Recognition of a helical surface on a DNA-binding protein by a nanobody

A surface that mixes charged, polar and nonpolar groups poses a problem of compensation: a partner that covers the nonpolar patches also displaces water from their polar neighbours, and must replace the lost hydrogen bonds. The target here, a DNA-binding protein, presents such a site, with glutamates, arginines and asparagines lying among methionines and isoleucines on helices and adjoining loops.

Target sequence: MSVSREMSEMEIRVLNMIMNCATFDLPIQASEIRIETGLSKRKLEEVIESLRVNFGHPIVAKKMKPNGYYLPRSEEERQAGLAPYRRQILTEQKNLAAVMNVDLEKYWGNSA

Starting nanobody sequence: QVQLVESGGGVVQPGRSLRLSCAASGFTPSIDMIGWYRQAPGKQRELVAYILTKSGRKRYADSVKGRFTISRDNSKNTMYLQMNSLKPEDTAVYYCARFDWVSIGGNYWGQGTQVTVSS

This is the structural model for those sequences.
Amino acid sequence: MSVSREMSEMEIRVLNMIMNCATFDLPIQASEIRIETGLSKRKLEEVIESLRVNFGHPIVAKKMKPNGYYLPRSEEERQAGLAPYRRQILTEQKNLAAVMNVDLEKYWGNSA
Amino acid sequence: QVQLVESGGGVVQPGRSLRLSCAASGFTPSIDMIGWYRQAPGKQRELVAYILTKSGRKRYADSVKGRFTISRDNSKNTMYLQMNSLKPEDTAVYYCARFDWVSIGGNYWGQGTQVTVSS
């Protein structure tokens, strides 16, 4: 049985920045969060993942202008922000399948 | 105990200017953001402008960019919103706010000041 843990100070800071400074129409950019927190790009991504996976905060990275992070306040906002991410996942699945389906012996011929 | 007091609201004609002030009192060991929000009748409260206190970075809603300027005077623990080229759609109750990122209970709001833009 896993034991839930408290959010770290940094997780709290990042969550509160997104909650209080961002909307769907005016999301907060990763660069702004990084300046305020001192986090590297990788560490910010780790914090965002933890907020989503460990603590259930539905933070969306909006990929269309204006881009940045926000918390959706409706199903419409959630779906609108996630649409590019869904398309990216589908594209990656298609590319992976295409690579996996190649017969390497046939591709390179019957050498050796 | 933190108290925020807004002032400077009023009734003005379109195209005119107003300057809102928000004086803070009380002890606040950590304030991460200060900002202005507004709420028009029948609408949700919306963010207008903010300052991130560590970096000094300022952000504005698209609807006010180029017309409004947020500023602060740390020696007076006061923030300001200069509102130029006012439009009827700027009519709202304006609230100042201060936020402490470390706790959820670190949200401090003023009582609001009415701004009415009408001819």

None of these binders has been made or assayed; all structures and binding effects are computed. Numbering runs sequentially along each chain, without an antibody scheme. Target residues are identified as such, and all others belong to the nanobody, whose binding loops are CDR1, CDR2 and CDR3. Each variant is built on and compared with the baseline, the best design so far. The first baseline is the starting nanobody, which cannot be placed on the target with confidence.

1. The variant combining Arg57 to Tyr in CDR2 with Phe99 to Tyr and Val102 to Phe in CDR3 is predicted to be a worse binder than the baseline. The mutations remove a positive charge and add aromatic surface. Neither design has a reliable bound geometry, so contacts cannot explain the loss, and the starting sequence stays.

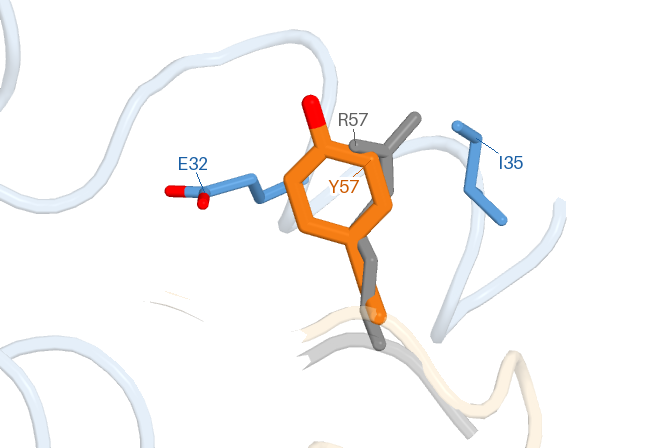
Arg57 to Tyr beside target Glu32 and Ile35, with the old side chain gray, the new one orange and target residues blue. Throughout, dashed lines are the polar contacts of just the one model drawn; the text follows the consensus of the predictions, so the two can differ.

2. With Ser55 to Tyr in CDR2, and Val102 to Tyr and Ser103 to Ile in CDR3, predicted binding is diminished. Every replacement is larger than the residue it displaces, yet the added bulk yields no defined interface. The mutations are dropped.

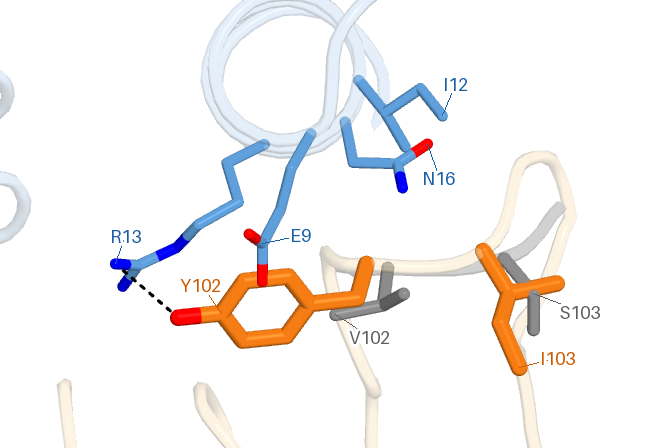
Val102 to Tyr and Ser103 to Ile, with target Glu9, Ile12, Arg13 and Asn16.

3. In the calculation, Asp32 to Arg in CDR1 together with Thr53 to Ala in CDR2 appears to be about neutral. The nanobody's placement remains uncertain, so the result says little about which charge position 32 would need in a formed interface. The baseline is unchanged.

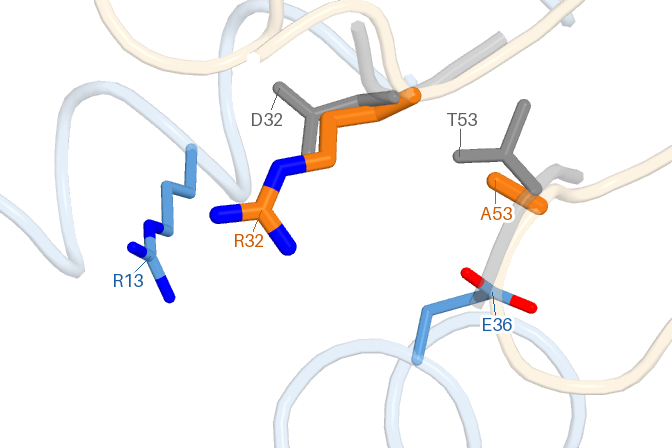
Asp32 to Arg and Thr53 to Ala, with target Arg13 and Glu36.

4. The variant carrying Ile34 to Met in CDR1, Lys54 to Asp in CDR2, and Trp101 to Phe and Ser103 to Val in CDR3 is expected to bind less strongly than the baseline. Turning a lysine into an acid could be unhelpful near a glutamate-rich site, but there is no dependable complex to support that inference. The set is discarded.

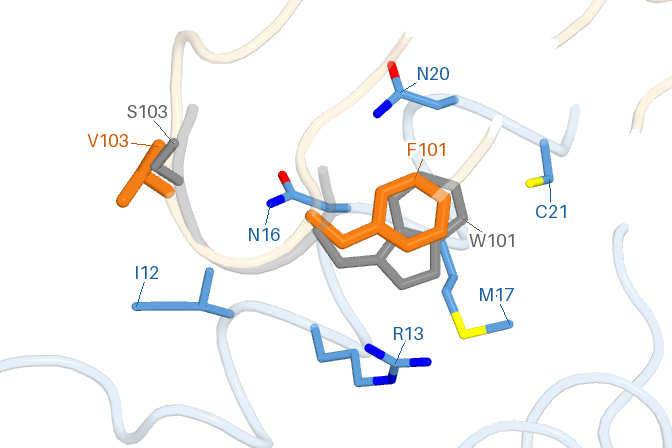
Trp101 to Phe and Ser103 to Val, with target residues including Asn16, Met17, Asn20 and Cys21.

5. Arg59 to His in CDR2, with Trp101 to Tyr and Val102 to Tyr, gives a poorer predicted binder than the baseline. CDR2 loses a long cationic side chain and CDR3 acquires adjacent phenols. The binding mode is still unresolved, leaving the cause unknown, and nothing is retained.

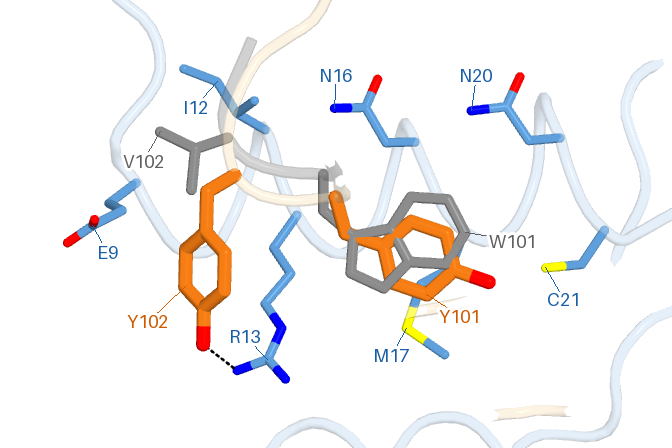
Trp101 to Tyr and Val102 to Tyr, with target residues including Glu9, Arg13, Asn16 and Met17.

6. On mutation of Asp32 to Trp, Arg57 to Glu and Trp101 to Tyr, computed binding is weakened. Each loop changes in charge or ring size, again without a trustworthy orientation from which to read contacts. The starting nanobody remains the baseline.

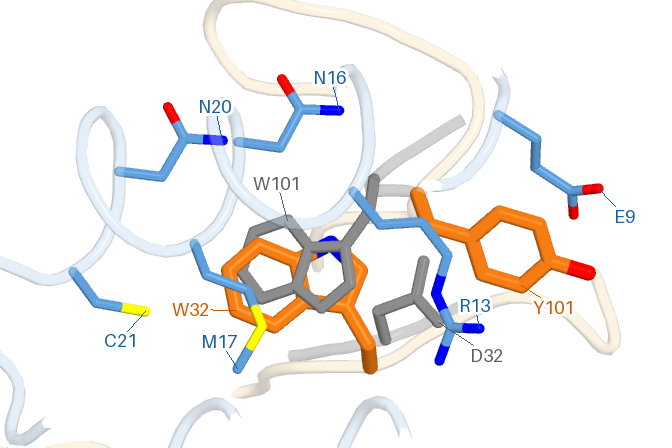
Trp101 to Tyr and Asp32 to Trp, with target residues including Arg13, Asn16 and Met17.

7. Arg57 to Gln with Ser103 to Arg appears to boost modelled binding, and a defined complex emerges. Gln57 lies against target Glu32 and Ile35 and hydrogen-bonds to the backbone of that glutamate, while Arg103 makes no persistent contact. The shorter, neutral amide may fit this helix better than arginine, although neither mutation is examined alone. Both enter the baseline.

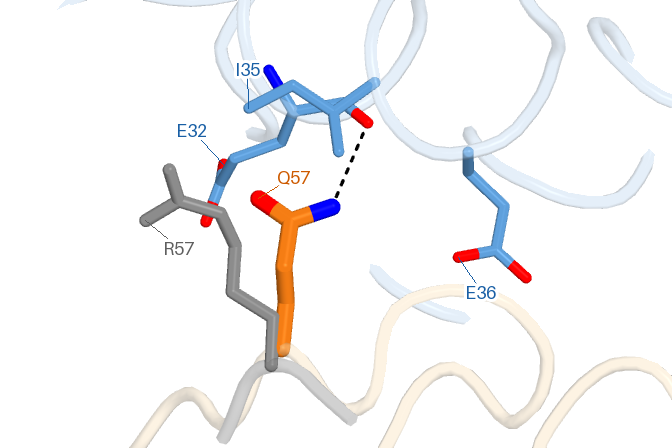
Arg57 to Gln, with target Glu32, Ile35 and Glu36.

8. The variant with Leu52 to Arg in CDR2 and Trp101 to Phe is predicted to bind far less strongly than the baseline. Beforehand, Leu52 rests on target Glu36, and Trp101 covers target Asn16, Met17 and Cys21 while its backbone hydrogen-bonds to the asparagine. Afterwards the nanobody has no reliable placement, so the loss cannot be traced to either side chain. Variant 7 remains the baseline.

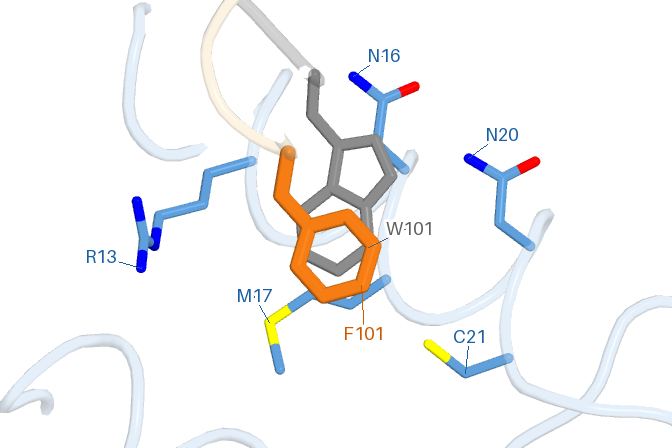
Trp101 to Phe, with target Arg13, Asn16, Met17, Asn20 and Cys21.

9. Ile34 to Met, Trp101 to Phe, Val102 to Ser and Arg103 to Ile together give a better predicted binder than the baseline. Phe101 keeps the contacts of the tryptophan, reaches target Asn20 and adds a main-chain hydrogen bond with the backbone of target Arg13. Ser102 touches target Glu9 but gives up the valine's contact with target Arg13. The Ile103 backbone bonds to target Asn16 and Ile104 meets target Ile12, while Met34 makes no lasting contact. In CDR2, Lys54 and Gln57 lose their hydrogen bonds, and Gln57 leaves target Ile35. A closer fit of CDR3 plausibly outweighs these losses. All four mutations are kept, including the Phe101 seen in the unfavorable variants 4 and 8.

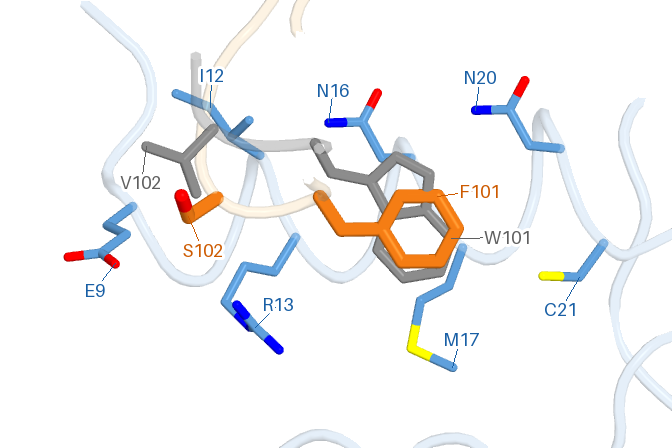
Trp101 to Phe and Val102 to Ser, with target residues including Glu9, Arg13, Asn16 and Asn20.

10. With Leu52 to Arg, Thr53 to Ile and Gln57 to Ile, all in CDR2, predicted binding is enhanced. Arg52 preserves the leucine's contact with target Glu36, extends to target Met17 and forms a salt bridge with target Glu32. Ile57 lies on that same glutamate, as glutamine did, and position 53 stays unengaged. Tyr50 gains packing and a hydrogen bond with target Glu32, while the Ser55 backbone loses its bond to target Glu36. Arginine's hydrocarbon stem and charged tip seem suited to this mixed patch, though variant 8 suggests that any benefit depends on the surrounding sequence. The three mutations carry forward.

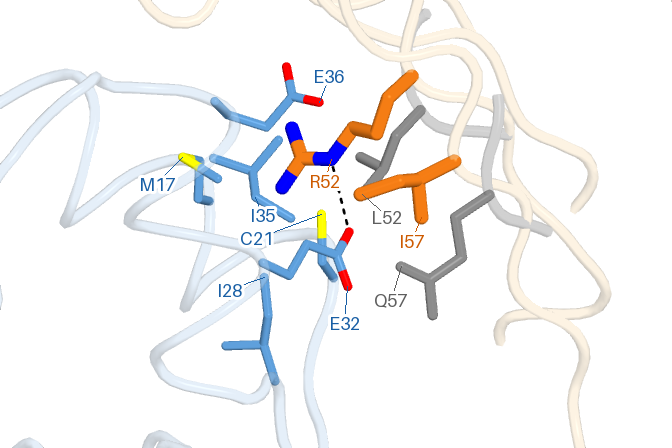
Leu52 to Arg and Gln57 to Ile, with target residues including Met17, Glu32 and Glu36.

11. Tyr50 to Leu, Ser55 to Phe and Arg59 to Val in CDR2, with Ser102 to Gly, appear to compromise computed binding severely. In the baseline, target Glu32 receives a hydrogen bond from Tyr50 and a salt bridge from Arg59, the Ser55 hydroxyl bonds to target Glu36, and Ser102 touches target Glu9. The variant has no well-defined complex, perhaps because hydrocarbon side chains cannot satisfy those carboxylates. It is set aside.

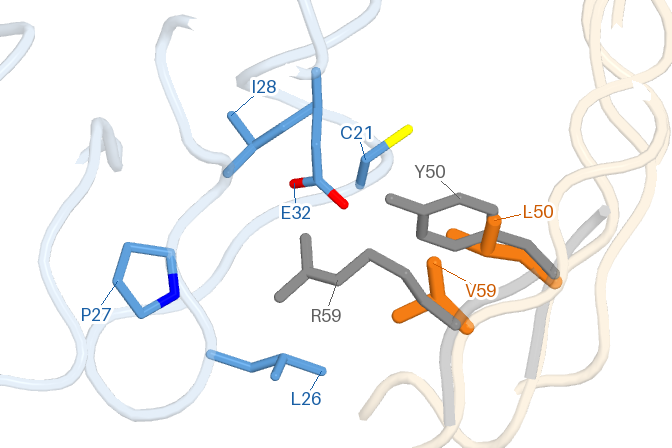
Arg59 to Val and Tyr50 to Leu, with target residues including Cys21, Leu26 and Glu32.

12. The variant bearing Asp32 to Tyr, Arg52 to Gln and Lys54 to Gln is expected to bind much less strongly than the baseline. It removes the charges that pair Asp32 with target Arg13 and Arg52 with target Glu32; Lys54 only grazes target Glu36. The bound orientation becomes uncertain. Loss of the ion pairs is a reasonable explanation, though their shares cannot be separated, and the baseline stands.

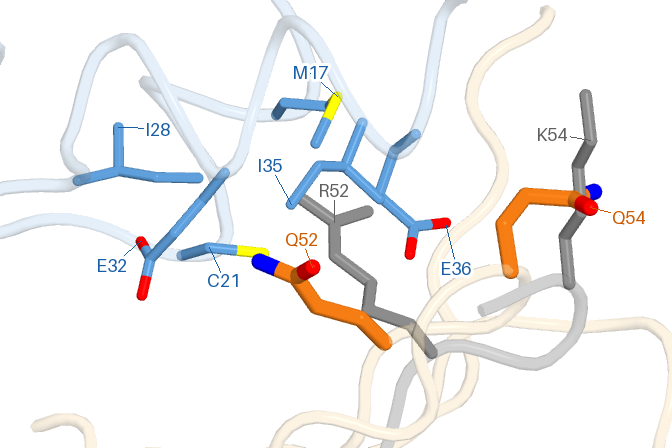
Arg52 to Gln and Lys54 to Gln, with target residues including Met17, Glu32 and Glu36.

13. Tyr50 to Lys, Arg59 to Val and Ile103 to Tyr give a far worse predicted binder than the baseline, and one that cannot be reliably positioned. Lysine lacks the ring that Tyr50 lays against target Cys21 and Glu32. Valine cannot reproduce the reach of Arg59, which lies along target Leu26, bonds to the backbone of target Pro27 and pairs with target Glu32. Ile103 contacts target Asn16 through its backbone, so its replacement is harder to interpret. None is kept.

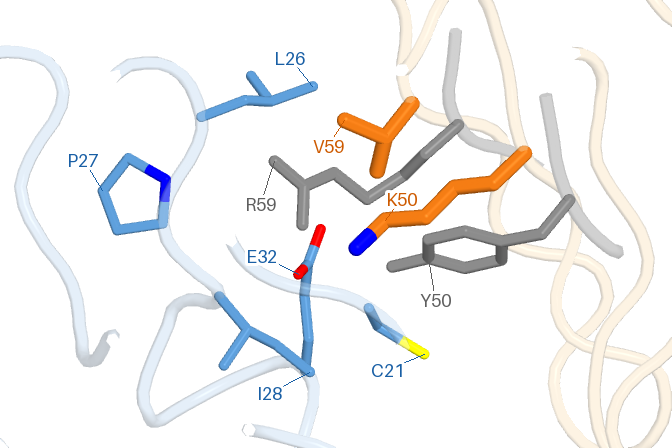
Tyr50 to Lys and Arg59 to Val, with target residues including Cys21, Pro27 and Glu32.

14. With Arg52 to Tyr, Ser55 to Asn, Phe99 to Ala and Phe101 to Pro, modelled binding is diminished. The nanobody shifts on the target. Tyr52 loses the salt bridge but hydrogen-bonds to target Asn20, and Asn55 engages target Glu32, Ile35 and Glu36. Ala99 no longer reaches target Asn20, and Pro101, which lacks a backbone NH, leaves the patch around target Asn16 for target Glu9 and Arg13. Tyr37 and Tyr50 also lose hydrogen bonds. The new contacts apparently do not repay those surrendered, and the baseline holds.

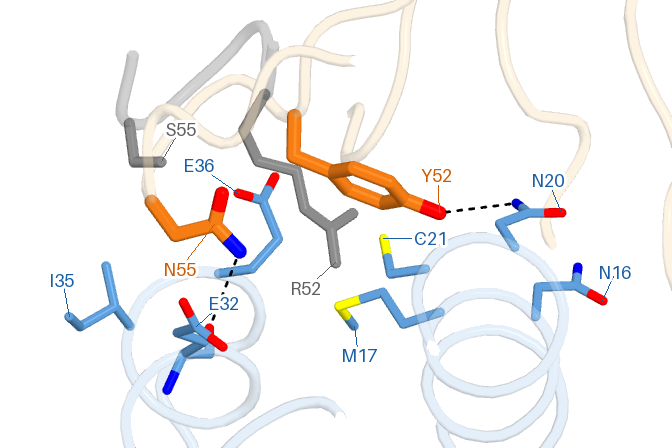
Arg52 to Tyr and Ser55 to Asn, with target residues including Asn20, Glu32 and Glu36.

15. Ser30 to Asn in CDR1 with Asn107 to Gly in CDR3 appears to strengthen computed binding. Neither position touches the target consistently before or after, so contacts do not account for the gain. An effect on loop conformation is possible, since glycine permits unusual backbone angles. Both mutations join the baseline.

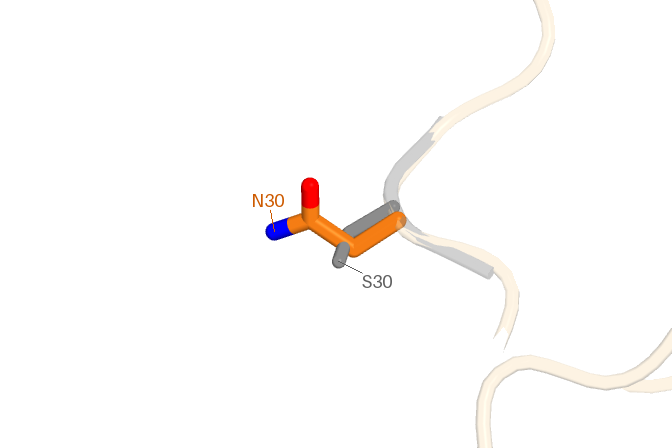
Ser30 to Asn, with no target residue near enough to be drawn.

16. The variant with Tyr50 to Leu, plus Asp100 to Ile and Phe101 to Tyr in CDR3, is predicted to bind far less strongly than the baseline. Leu50 keeps contact with target Cys21 but loses target Glu32. Tyr101 moves from the phenylalanine's patch to target Arg13, suggesting that its hydroxyl is poorly accommodated. The backbones of Ile100 and Gly105 now bond to target Asn16, which Asp100 only brushed, but the salt bridges from Asp32 to target Arg13 and from Arg52 to target Glu36 disappear. The variant is rejected.

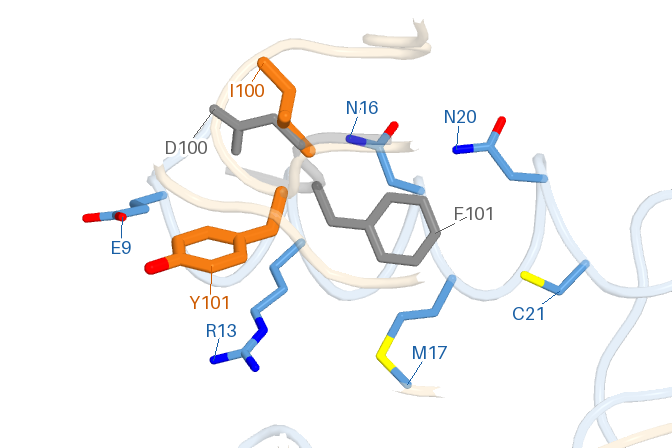
Phe101 to Tyr and Asp100 to Ile, with target residues including Arg13, Asn16 and Asn20.

17. Tyr50 to Ile with Ser102 to Phe gives a much poorer predicted binder than the baseline. Ile50 scarcely reaches target Cys21 and Glu32 and has no hydroxyl to offer. Phe102 extends from target Glu9 onto target Arg13, while Asp32 loses that arginine and approaches the like charge of target Glu36. Arg52 also loses its salt bridge to target Glu36. A gap at position 50, crowding at 102, or both may disturb the charge pairing. Neither mutation is adopted.

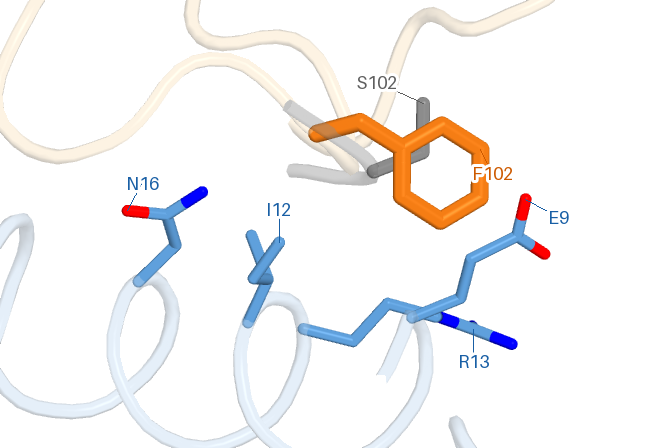
Ser102 to Phe, with target Glu9, Ile12, Arg13 and Asn16.

18. With Arg59 to Tyr, Phe101 to Tyr and, further along CDR3, Ile104 to Tyr, predicted binding is sharply diminished. Tyr59 retains contact with target Leu26 but none of the arginine's polar bonds. Tyr101 is again displaced, to target Glu9 and Arg13, and Tyr104 keeps target Met7 while trading target Ile12 for Leu15 and Met19. New backbone bonds from Asp100 and Gly105 to target Asn16 seem insufficient compensation, especially as Arg52 loses its ion pair with target Glu36. The baseline is retained.

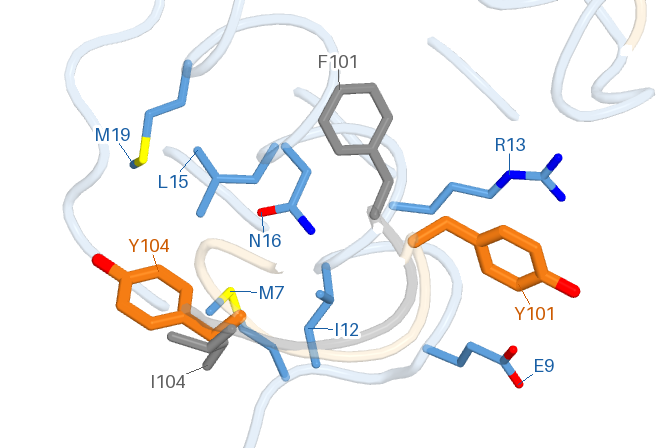
Phe101 to Tyr and Ile104 to Tyr, with target residues including Met7, Ile12, Arg13 and Met19.

19. Ser55 to Tyr, Ser102 to His and Ile104 to Arg appear to compromise modelled binding greatly. Tyr55 exchanges a hydrogen bond to target Glu36 for contact with target Ile35, and Arg104 keeps target Met7 but loses target Ile12. His102 leaves target Glu9 and bonds to target Arg13, while Asp32 again loses that partner and nears target Glu36. The resemblance to variant 17 suggests that a ring at 102 competes with Asp32 for the arginine. Tyr50 and Arg52 also lose some packing, and the mutations are dropped.

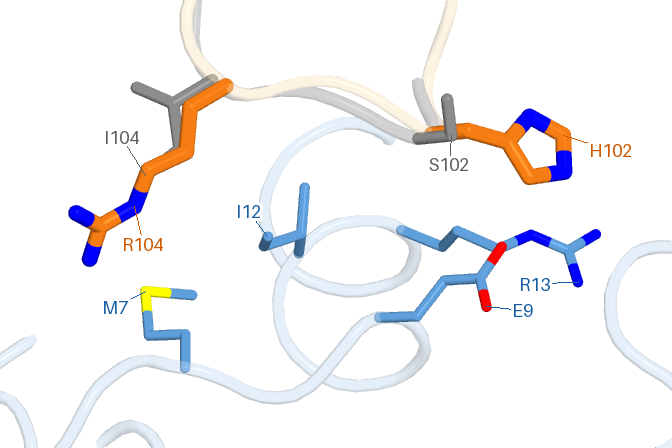
Ser102 to His and Ile104 to Arg, with target Met7, Glu9, Ile12 and Arg13.

The best design overall is variant 15, which accumulates the changes from variants 7, 9, 10 and 15. It differs from the start at Asn30, Met34, Arg52, Ile53, Ile57, Phe101, Ser102, Ile103 and Gly107. It is predicted to bind far better than the starting nanobody, with an interface modelled at moderate confidence.

Final nanobody sequence: QVQLVESGGGVVQPGRSLRLSCAASGFTPNIDMMGWYRQAPGKQRELVAYIRIKSGIKRYADSVKGRFTISRDNSKNTMYLQMNSLKPEDTAVYYCARFDFSIIGGGYWGQGTQVTVSS

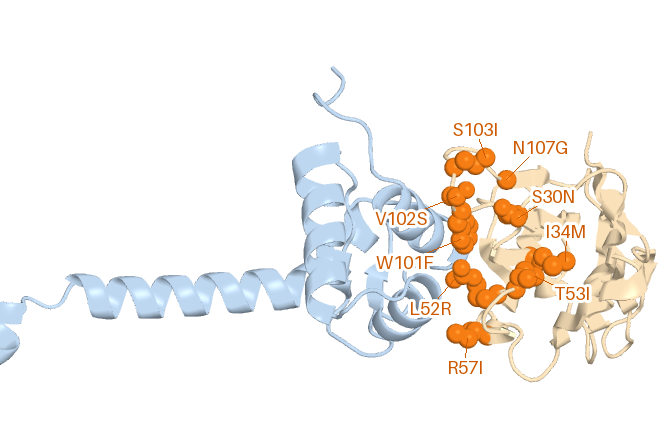
The whole final complex, with the target pale blue, the nanobody pale orange and the side chains that differ from the start as orange spheres.

Because every variant combines mutations, the preferences of single positions are inferences. Opposite target Glu32 and Glu36, the predictions favor positive charges and hydrogen-bond donors in CDR2: arginines at 52 and 59 for salt bridges, tyrosine at 50 for both its ring and its hydroxyl, and a small donor such as serine at 55. Ile57 adds packing beside them. In the formed complex, an acid at position 32 complements target Arg13.

Along the target helix bearing Asn16, Met17, Asn20 and Cys21, the predictions favor a nonpolar ring at 101, with the backbones of residues 101 and 103 free to bond to target Asn16. A small polar residue suits 102, and an aliphatic one at 104 covers target Met7 and Ile12. Met33, Phe99 and the framework residues Tyr37 and Leu47 complete the surface around target Asn20 and Cys21.

The predictions disfavor combinations that replace Tyr50 or either interface arginine, put tyrosine or proline at 101, or introduce rings at 55 or 102. On this mixed surface, they favor added packing that leaves the charge pairs and the seating of CDR3 intact.